The target is the flagellar protein FliL from Methylococcaceae.

Target sequence: MGKVRIVLVALCLWAGSSAGLANEGGGGGEEGGMEYLPLEAVLVNLAGKRHYLRADIQLLVESKEDADKIKAHMPLIRHTLIMLFSNRDPAEIAAVAEREKLRQSALEQITASLEQVGADHGLEDLFFTDFMVQ

Starting binder: DEKEKKKEKKLKQMKEFFQKLLLKQKRKIKSDPGLSPEEREKKLANIKELKEQFLRFIRRYENQ

All structures and binding effects here are predictions from computer-modelled interfaces, not measurements.

The first mutant carries p.Lys43His in the binder's second helix, where the lysine forms a salt bridge with target Asp130 and rests against Met132. Predicted affinity is essentially unchanged, so the starting design remains the running best. Histidine keeps the Met132 contact and hydrogen-bonds to Asp130, suggesting that a full positive charge is dispensable here. Elsewhere, binder Lys9 pairs with target Glu31, while binder Arg56 loses its packing against target Glu100 and moves away from Arg103.

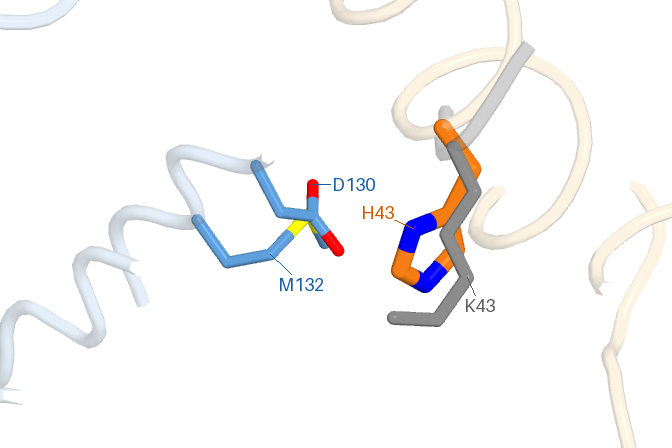
Binder p.Lys43His beside target Asp130 and Met132, with the old side chain gray, the new one orange and target residues blue. Only one of the repeated predictions is pictured each time, with dashes for its possible hydrogen bonds; the text follows the consensus of the predictions, so the two can differ.

Mutant 2 combines p.Lys10Arg, p.Leu21Ile, p.Asn46Arg and p.Glu49Tyr. Binder Asn46 hydrogen-bonds to target Arg99, Asp130 and the Phe131 backbone. Binder Leu21 grazes target Gln58 and Thr129, binder Glu49 grazes target Val96, and binder Lys10 has no lasting contact. The combination ranks lower, and its placement on the target is uncertain. A long, positive arginine may fit poorly near target Arg99, though no mutation is isolated.

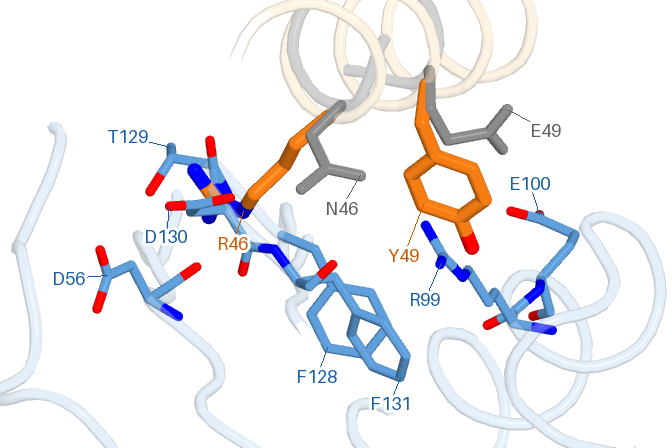
Binder p.Asn46Arg and p.Glu49Tyr overlaid on the earlier pose, near target Arg99, Glu100, Asp130 and Phe131.

Next, p.Phe17Tyr adds a hydroxyl to a ring in the binder's first helix that lies against target Tyr36. This is predicted to impair binding. No reliable pose emerges, and the contacts do not explain why the hydroxyl is unfavorable in this sequence.

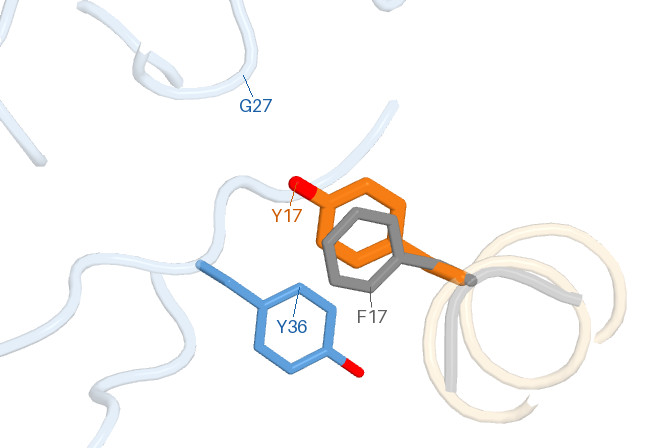
Binder p.Phe17Tyr overlaid on the earlier pose, with target Gly27 and Tyr36.

Mutant 4 alters the binder's second helix with p.Glu49Val, p.Gln53Tyr, p.Phe54Val and p.Phe57Tyr. Glu49 only brushes target Val96, but the other original residues all touch target Phe127. Binder Gln53 also meets target Arg103 and Phe128, hydrogen-bonding to the latter's backbone, and binder Phe57 reaches target Leu60 and Asp125. Predicted affinity decreases sharply, with no dependable binding arrangement. Reshaping so much of the surface around Phe127 probably spoils the fit, although the individual effects are unknown.

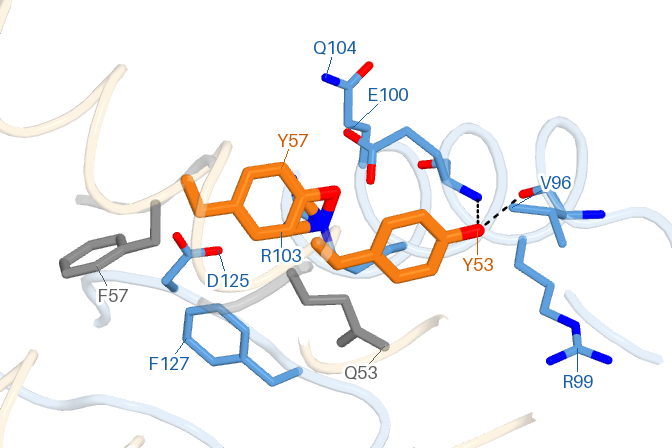
Binder p.Gln53Tyr and p.Phe57Tyr near target Glu100, Arg103, Asp125 and Phe127.

Mutant 5 brings together p.Leu21Tyr, p.Glu49Arg, p.Phe54Leu and p.Arg60Gln. Binder Leu21 and Glu49 touch the target lightly, binder Phe54 sits on target Phe127, and binder Arg60 forms a salt bridge with target Asp125 close to the like-charged Arg103. It is far inferior by the score and cannot be placed reliably. Losing the salt bridge or crowding binder position 21 could each contribute.

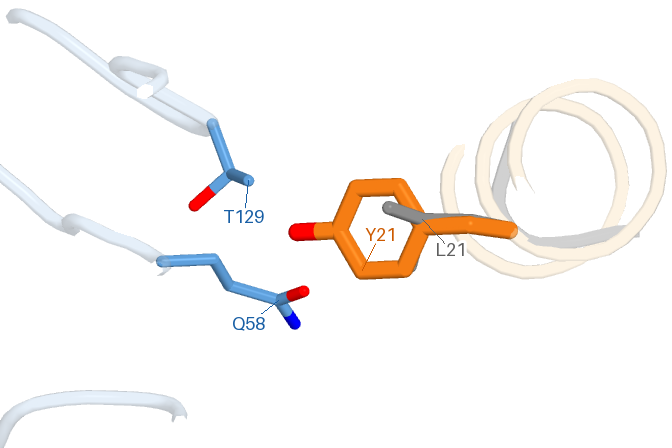
Binder p.Leu21Tyr overlaid on the earlier pose, beside target Gln58 and Thr129.

In mutant 6, the mutations are p.Gln13His, p.Lys43Glu, p.Glu49Pro and p.Arg60Lys. Binder Gln13 and Glu49 skim target Gly32 and Val96, respectively, while binder Lys43 and Arg60 pair with target Asp130 and Asp125. The mutant ranks much lower, and its pose is unresolved. Two hazards are plausible: glutamate at binder position 43 would repel target Asp130, and proline, lacking a backbone amide hydrogen, could break the second helix.

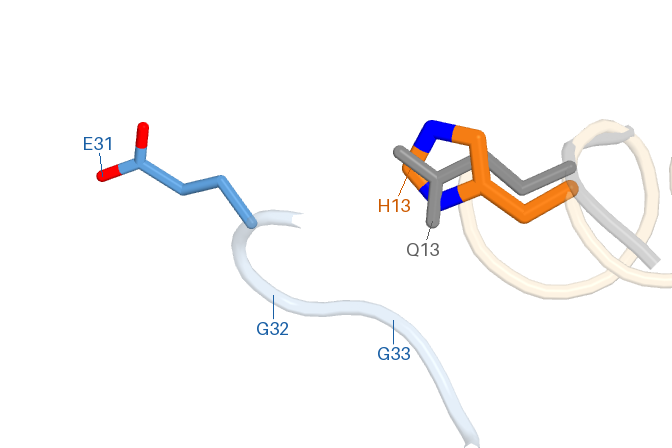
Binder p.Gln13His overlaid on the earlier pose, beside target Glu31, Gly32 and Gly33.

Mutant 7 tests p.Leu21Ser alone, replacing the binder leucine that makes only glancing contact with target Gln58 and Thr129. Predicted affinity decreases steeply, and the model finds no convincing complex. Such light contacts hardly explain the drop. Leucine may instead help hold the binder's helices together, which a small, polar serine would do poorly.

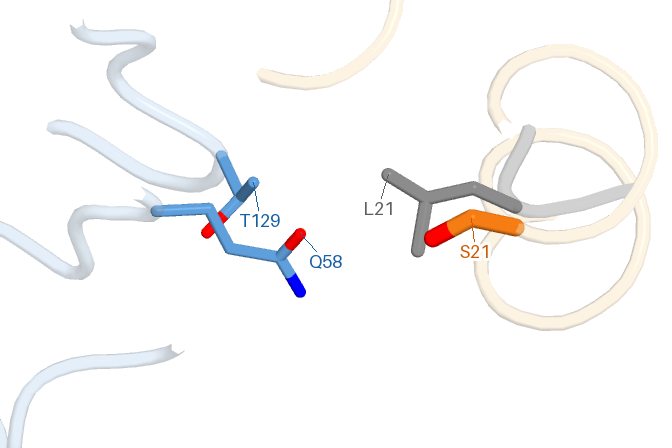
Binder p.Leu21Ser overlaid on the earlier pose, with target Gln58 and Thr129.

With p.Leu50Gln, an amide replaces the leucine in the binder's second helix that nestles against target Thr129. This is predicted to impair binding severely, leaving the docking uncertain. A likely reason is that the site needs leucine's close nonpolar fit, whereas a buried amide needs hydrogen-bond partners.

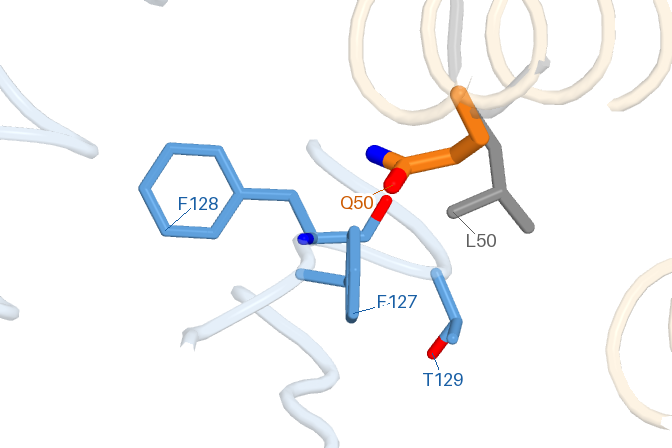
Binder p.Leu50Gln overlaid on the earlier pose, facing target Phe127, Phe128 and Thr129.

The mutation p.Leu50Val puts a shorter hydrophobic residue at the same contact with target Thr129. It ranks far below the running best and yields no trustworthy pose. Hydrophobicity alone therefore seems insufficient: valine has less reach than leucine, and its branching next to the backbone suits helices less well.

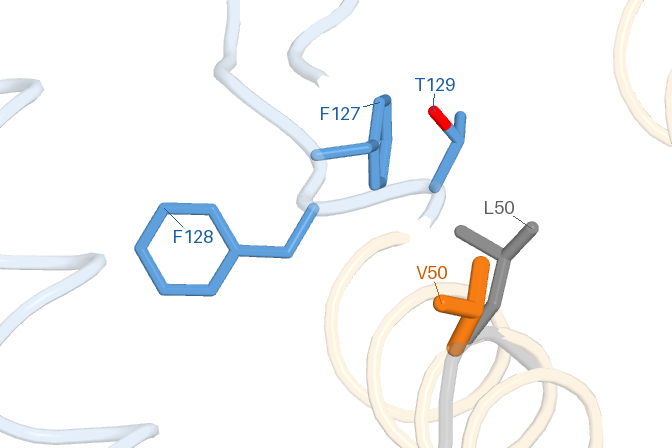
Binder p.Leu50Val overlaid on the earlier pose, facing target Phe127, Phe128 and Thr129.

Mutant 10 combines p.Phe17Tyr, p.Lys28Met, p.Lys42Glu and p.Lys43His. Binder Phe17 lies on target Tyr36, and binder Lys43 meets target Asp130 and Met132; binder Lys28 and Lys42 have no persistent partners. Predicted affinity increases, and all four mutations pass into the new running best.

Binder Tyr17 stays on target Tyr36 and adds a hydrogen bond to Gln58. Binder Glu42 rests against target Met132 and hydrogen-bonds to the Val133 backbone, while binder His43 engages target Asp130 and Met132. Binder Met28 makes no stable contact. A backbone hydrogen bond also links binder Met14 with target Tyr36, and binder Gln25 bonds to the target's Thr129 backbone, though binder Arg56 loses its packing on target Glu100. The added hydrogen bonds may explain the gain, but no single mutation can take the credit. Alone, p.Phe17Tyr ranks lower and p.Lys43His is neutral, so context appears to matter.

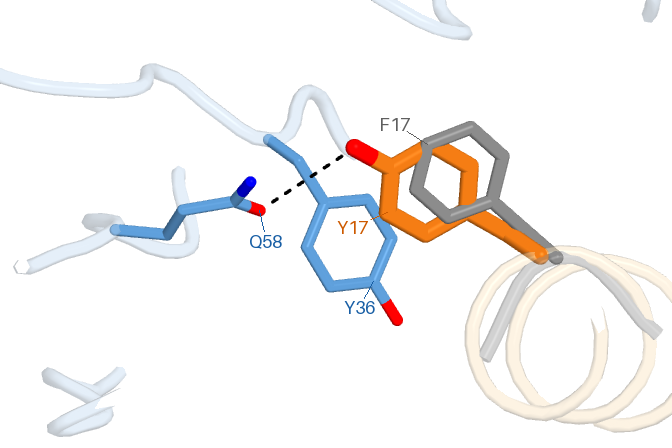
Binder p.Phe17Tyr with target Tyr36 and Gln58, the old binder overlaid on the new pose.

On this background, p.Asn46Gln lengthens a binder side chain that hydrogen-bonds to target Arg99, Asp130 and the Phe131 backbone, and also lies against Phe131. The mutant is markedly inferior by the score, with no well-defined pose. Since the amide is retained, geometry is the likely problem: an extra methylene could push it out of register with its partners.

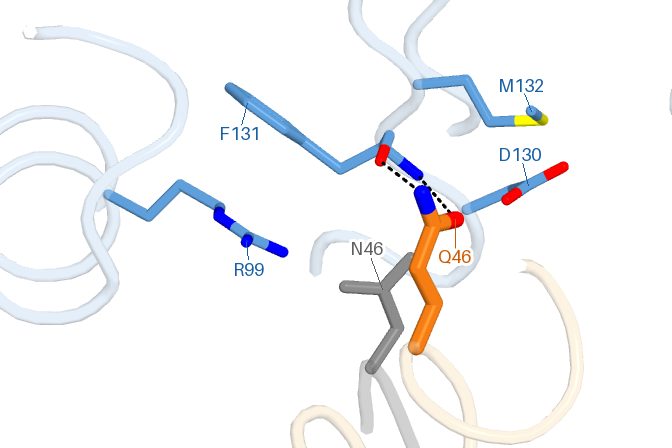
Binder p.Asn46Gln among target Arg99, Asp130, Phe131 and Met132.

Mutant 12 carries p.Lys10Glu, p.Asn46Ala, p.Glu49Asp and p.Tyr61Leu. In the running best, binder Lys10 brushes target Gly33, binder Asn46 holds its hydrogen-bond network, and binder Glu49 and Tyr61 rest on target Val96 and Met34, respectively. These mutations are predicted to impair binding greatly, and the complex is poorly determined. Alanine cannot make asparagine's side-chain hydrogen bonds, a plausible cause, though the other mutations may share responsibility.

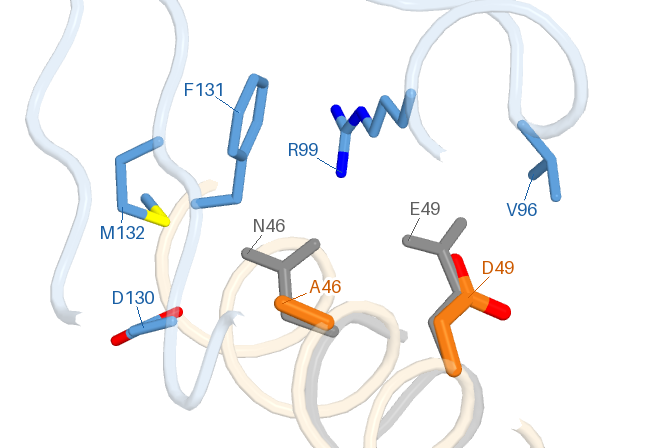
Binder p.Asn46Ala and p.Glu49Asp overlaid on the earlier pose, near target Val96, Arg99, Asp130 and Phe131.

The single mutation p.Arg56Val replaces a binder arginine that forms a salt bridge with target Glu100 while sitting near the positive Arg103. Predicted affinity decreases substantially, and no credible pose remains. The salt bridge probably outweighs the nearby repulsion, and valine may also weaken the helix.

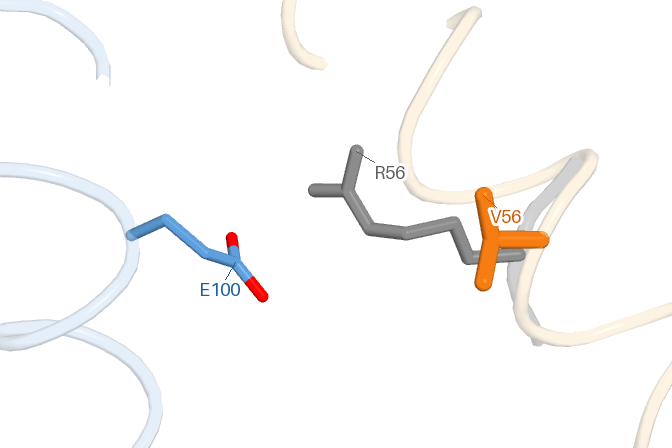
Binder p.Arg56Val overlaid on the earlier pose, opposite target Glu100.

Mutant 14 joins p.Lys24Tyr, p.Glu42Ile, p.Asn46Arg and p.Phe57Lys. Binder Lys24 has no regular partner, binder Glu42 contacts target Met132 and Val133, and binder Asn46 bonds to target Arg99, Asp130 and Phe131. Binder Phe57 covers target Met34, Leu60, Asp125 and Phe127. The mutant ranks far lower and has no settled position on the target. It plausibly suffers both from disrupted hydrogen bonds and from placing a charge against a largely hydrophobic patch.

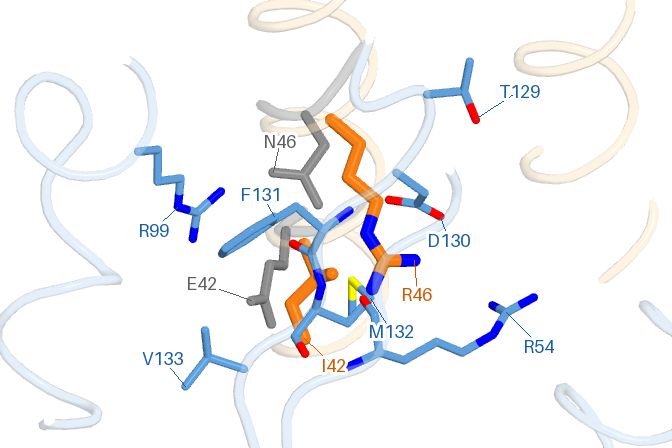
Binder p.Asn46Arg and p.Glu42Ile overlaid on the earlier pose, near target Arg99, Asp130, Phe131, Met132 and Val133.

With p.Phe54Ile, a branched aliphatic side chain replaces the binder ring that leans on target Phe127. This is predicted to improve binding greatly, and the mutant becomes the running best. Isoleucine keeps the Phe127 contact. In the binder's first helix, Phe18 now lies against target Tyr36, Lys10 forms a salt bridge with target Glu62, and Gln13 hydrogen-bonds to target Glu30, while the backbone bond between binder Met14 and target Tyr36 disappears. Isoleucine's compact shape may let that helix settle more favorably. Valine and leucine at position 54 appear only alongside other mutations, so their poor results say little about either residue.

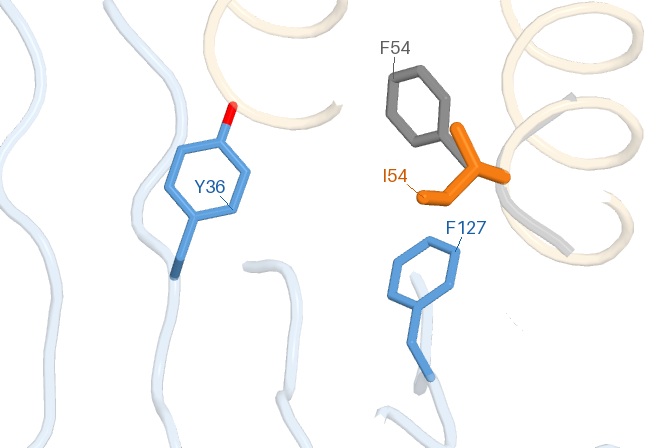
Binder p.Phe54Ile with target Tyr36 and Phe127.

Mutant 16 introduces p.Lys24Gln in the binder's first helix, where the lysine has no sustained target contact. Predicted affinity stays about level, and the mutation is not carried forward. Glutamine likewise finds no partner, consistent with a position outside the interface. The hydrogen bond from binder Gln13 to target Glu30 is lost, apparently at little cost.

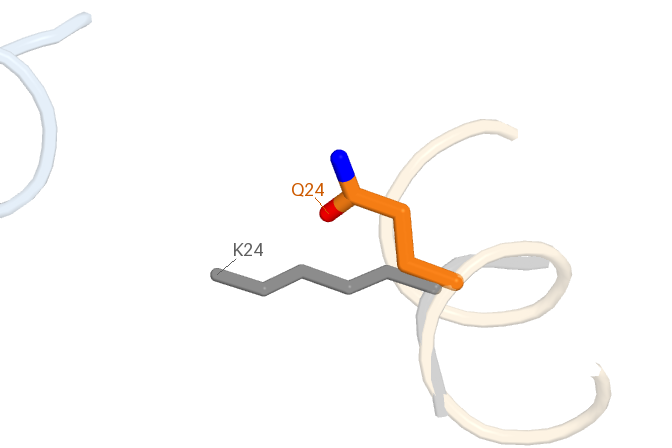
Binder p.Lys24Gln, with no target residue close enough to be drawn.

The best design overall is mutant 15, which carries p.Phe17Tyr, p.Lys28Met, p.Lys42Glu, p.Lys43His and p.Phe54Ile. It ranks far above the starting binder, and its interface is predicted with confidence.

Final binder: DEKEKKKEKKLKQMKEYFQKLLLKQKRMIKSDPGLSPEEREEHLANIKELKEQILRFIRRYENQ

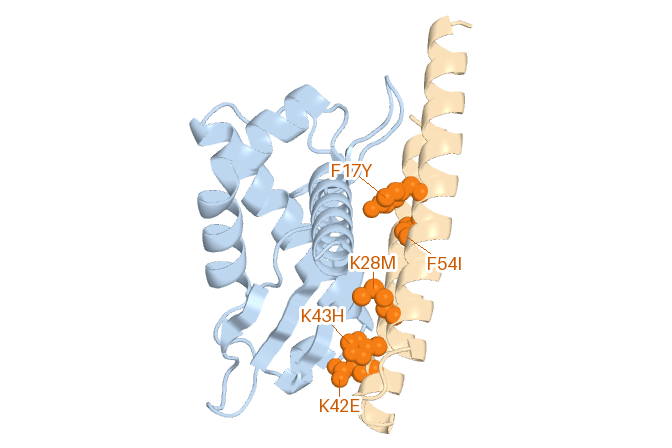
The final complex, with the target pale blue, the binder pale orange and side chains that differ from the start as orange spheres.

The predictions favor a binder whose second helix follows the target's strand residues from Asp125 to Val133. Around target Phe127, they favor closely fitting nonpolar side chains: binder Leu50, Ile54 and Phe57, joined by Phe18 from the first helix. Beside these, binder Asn46 supplies a short amide for target Asp130 and the Phe131 backbone, and binder Gln53 bonds to the target's Phe128 backbone. Binder Arg56 and Arg60 complement target Glu100 and Asp125, and binder Glu49 pairs with target Arg99. Single mutations support Asn46, Leu50, Ile54 and Arg56 most directly, along with Leu21 despite its slight target contact. Binder Tyr17, Glu42 and His43 are favored as part of a group with Met28.

At binder positions, the predictions argue against lengthening Asn46, shrinking Leu50 or making it polar, putting serine at 21, swapping Arg56 for valine, or adding Tyr17 alone to the starting sequence. Less directly, they discourage proline within the second helix, an acid at 43 facing target Asp130, and a charge at 57.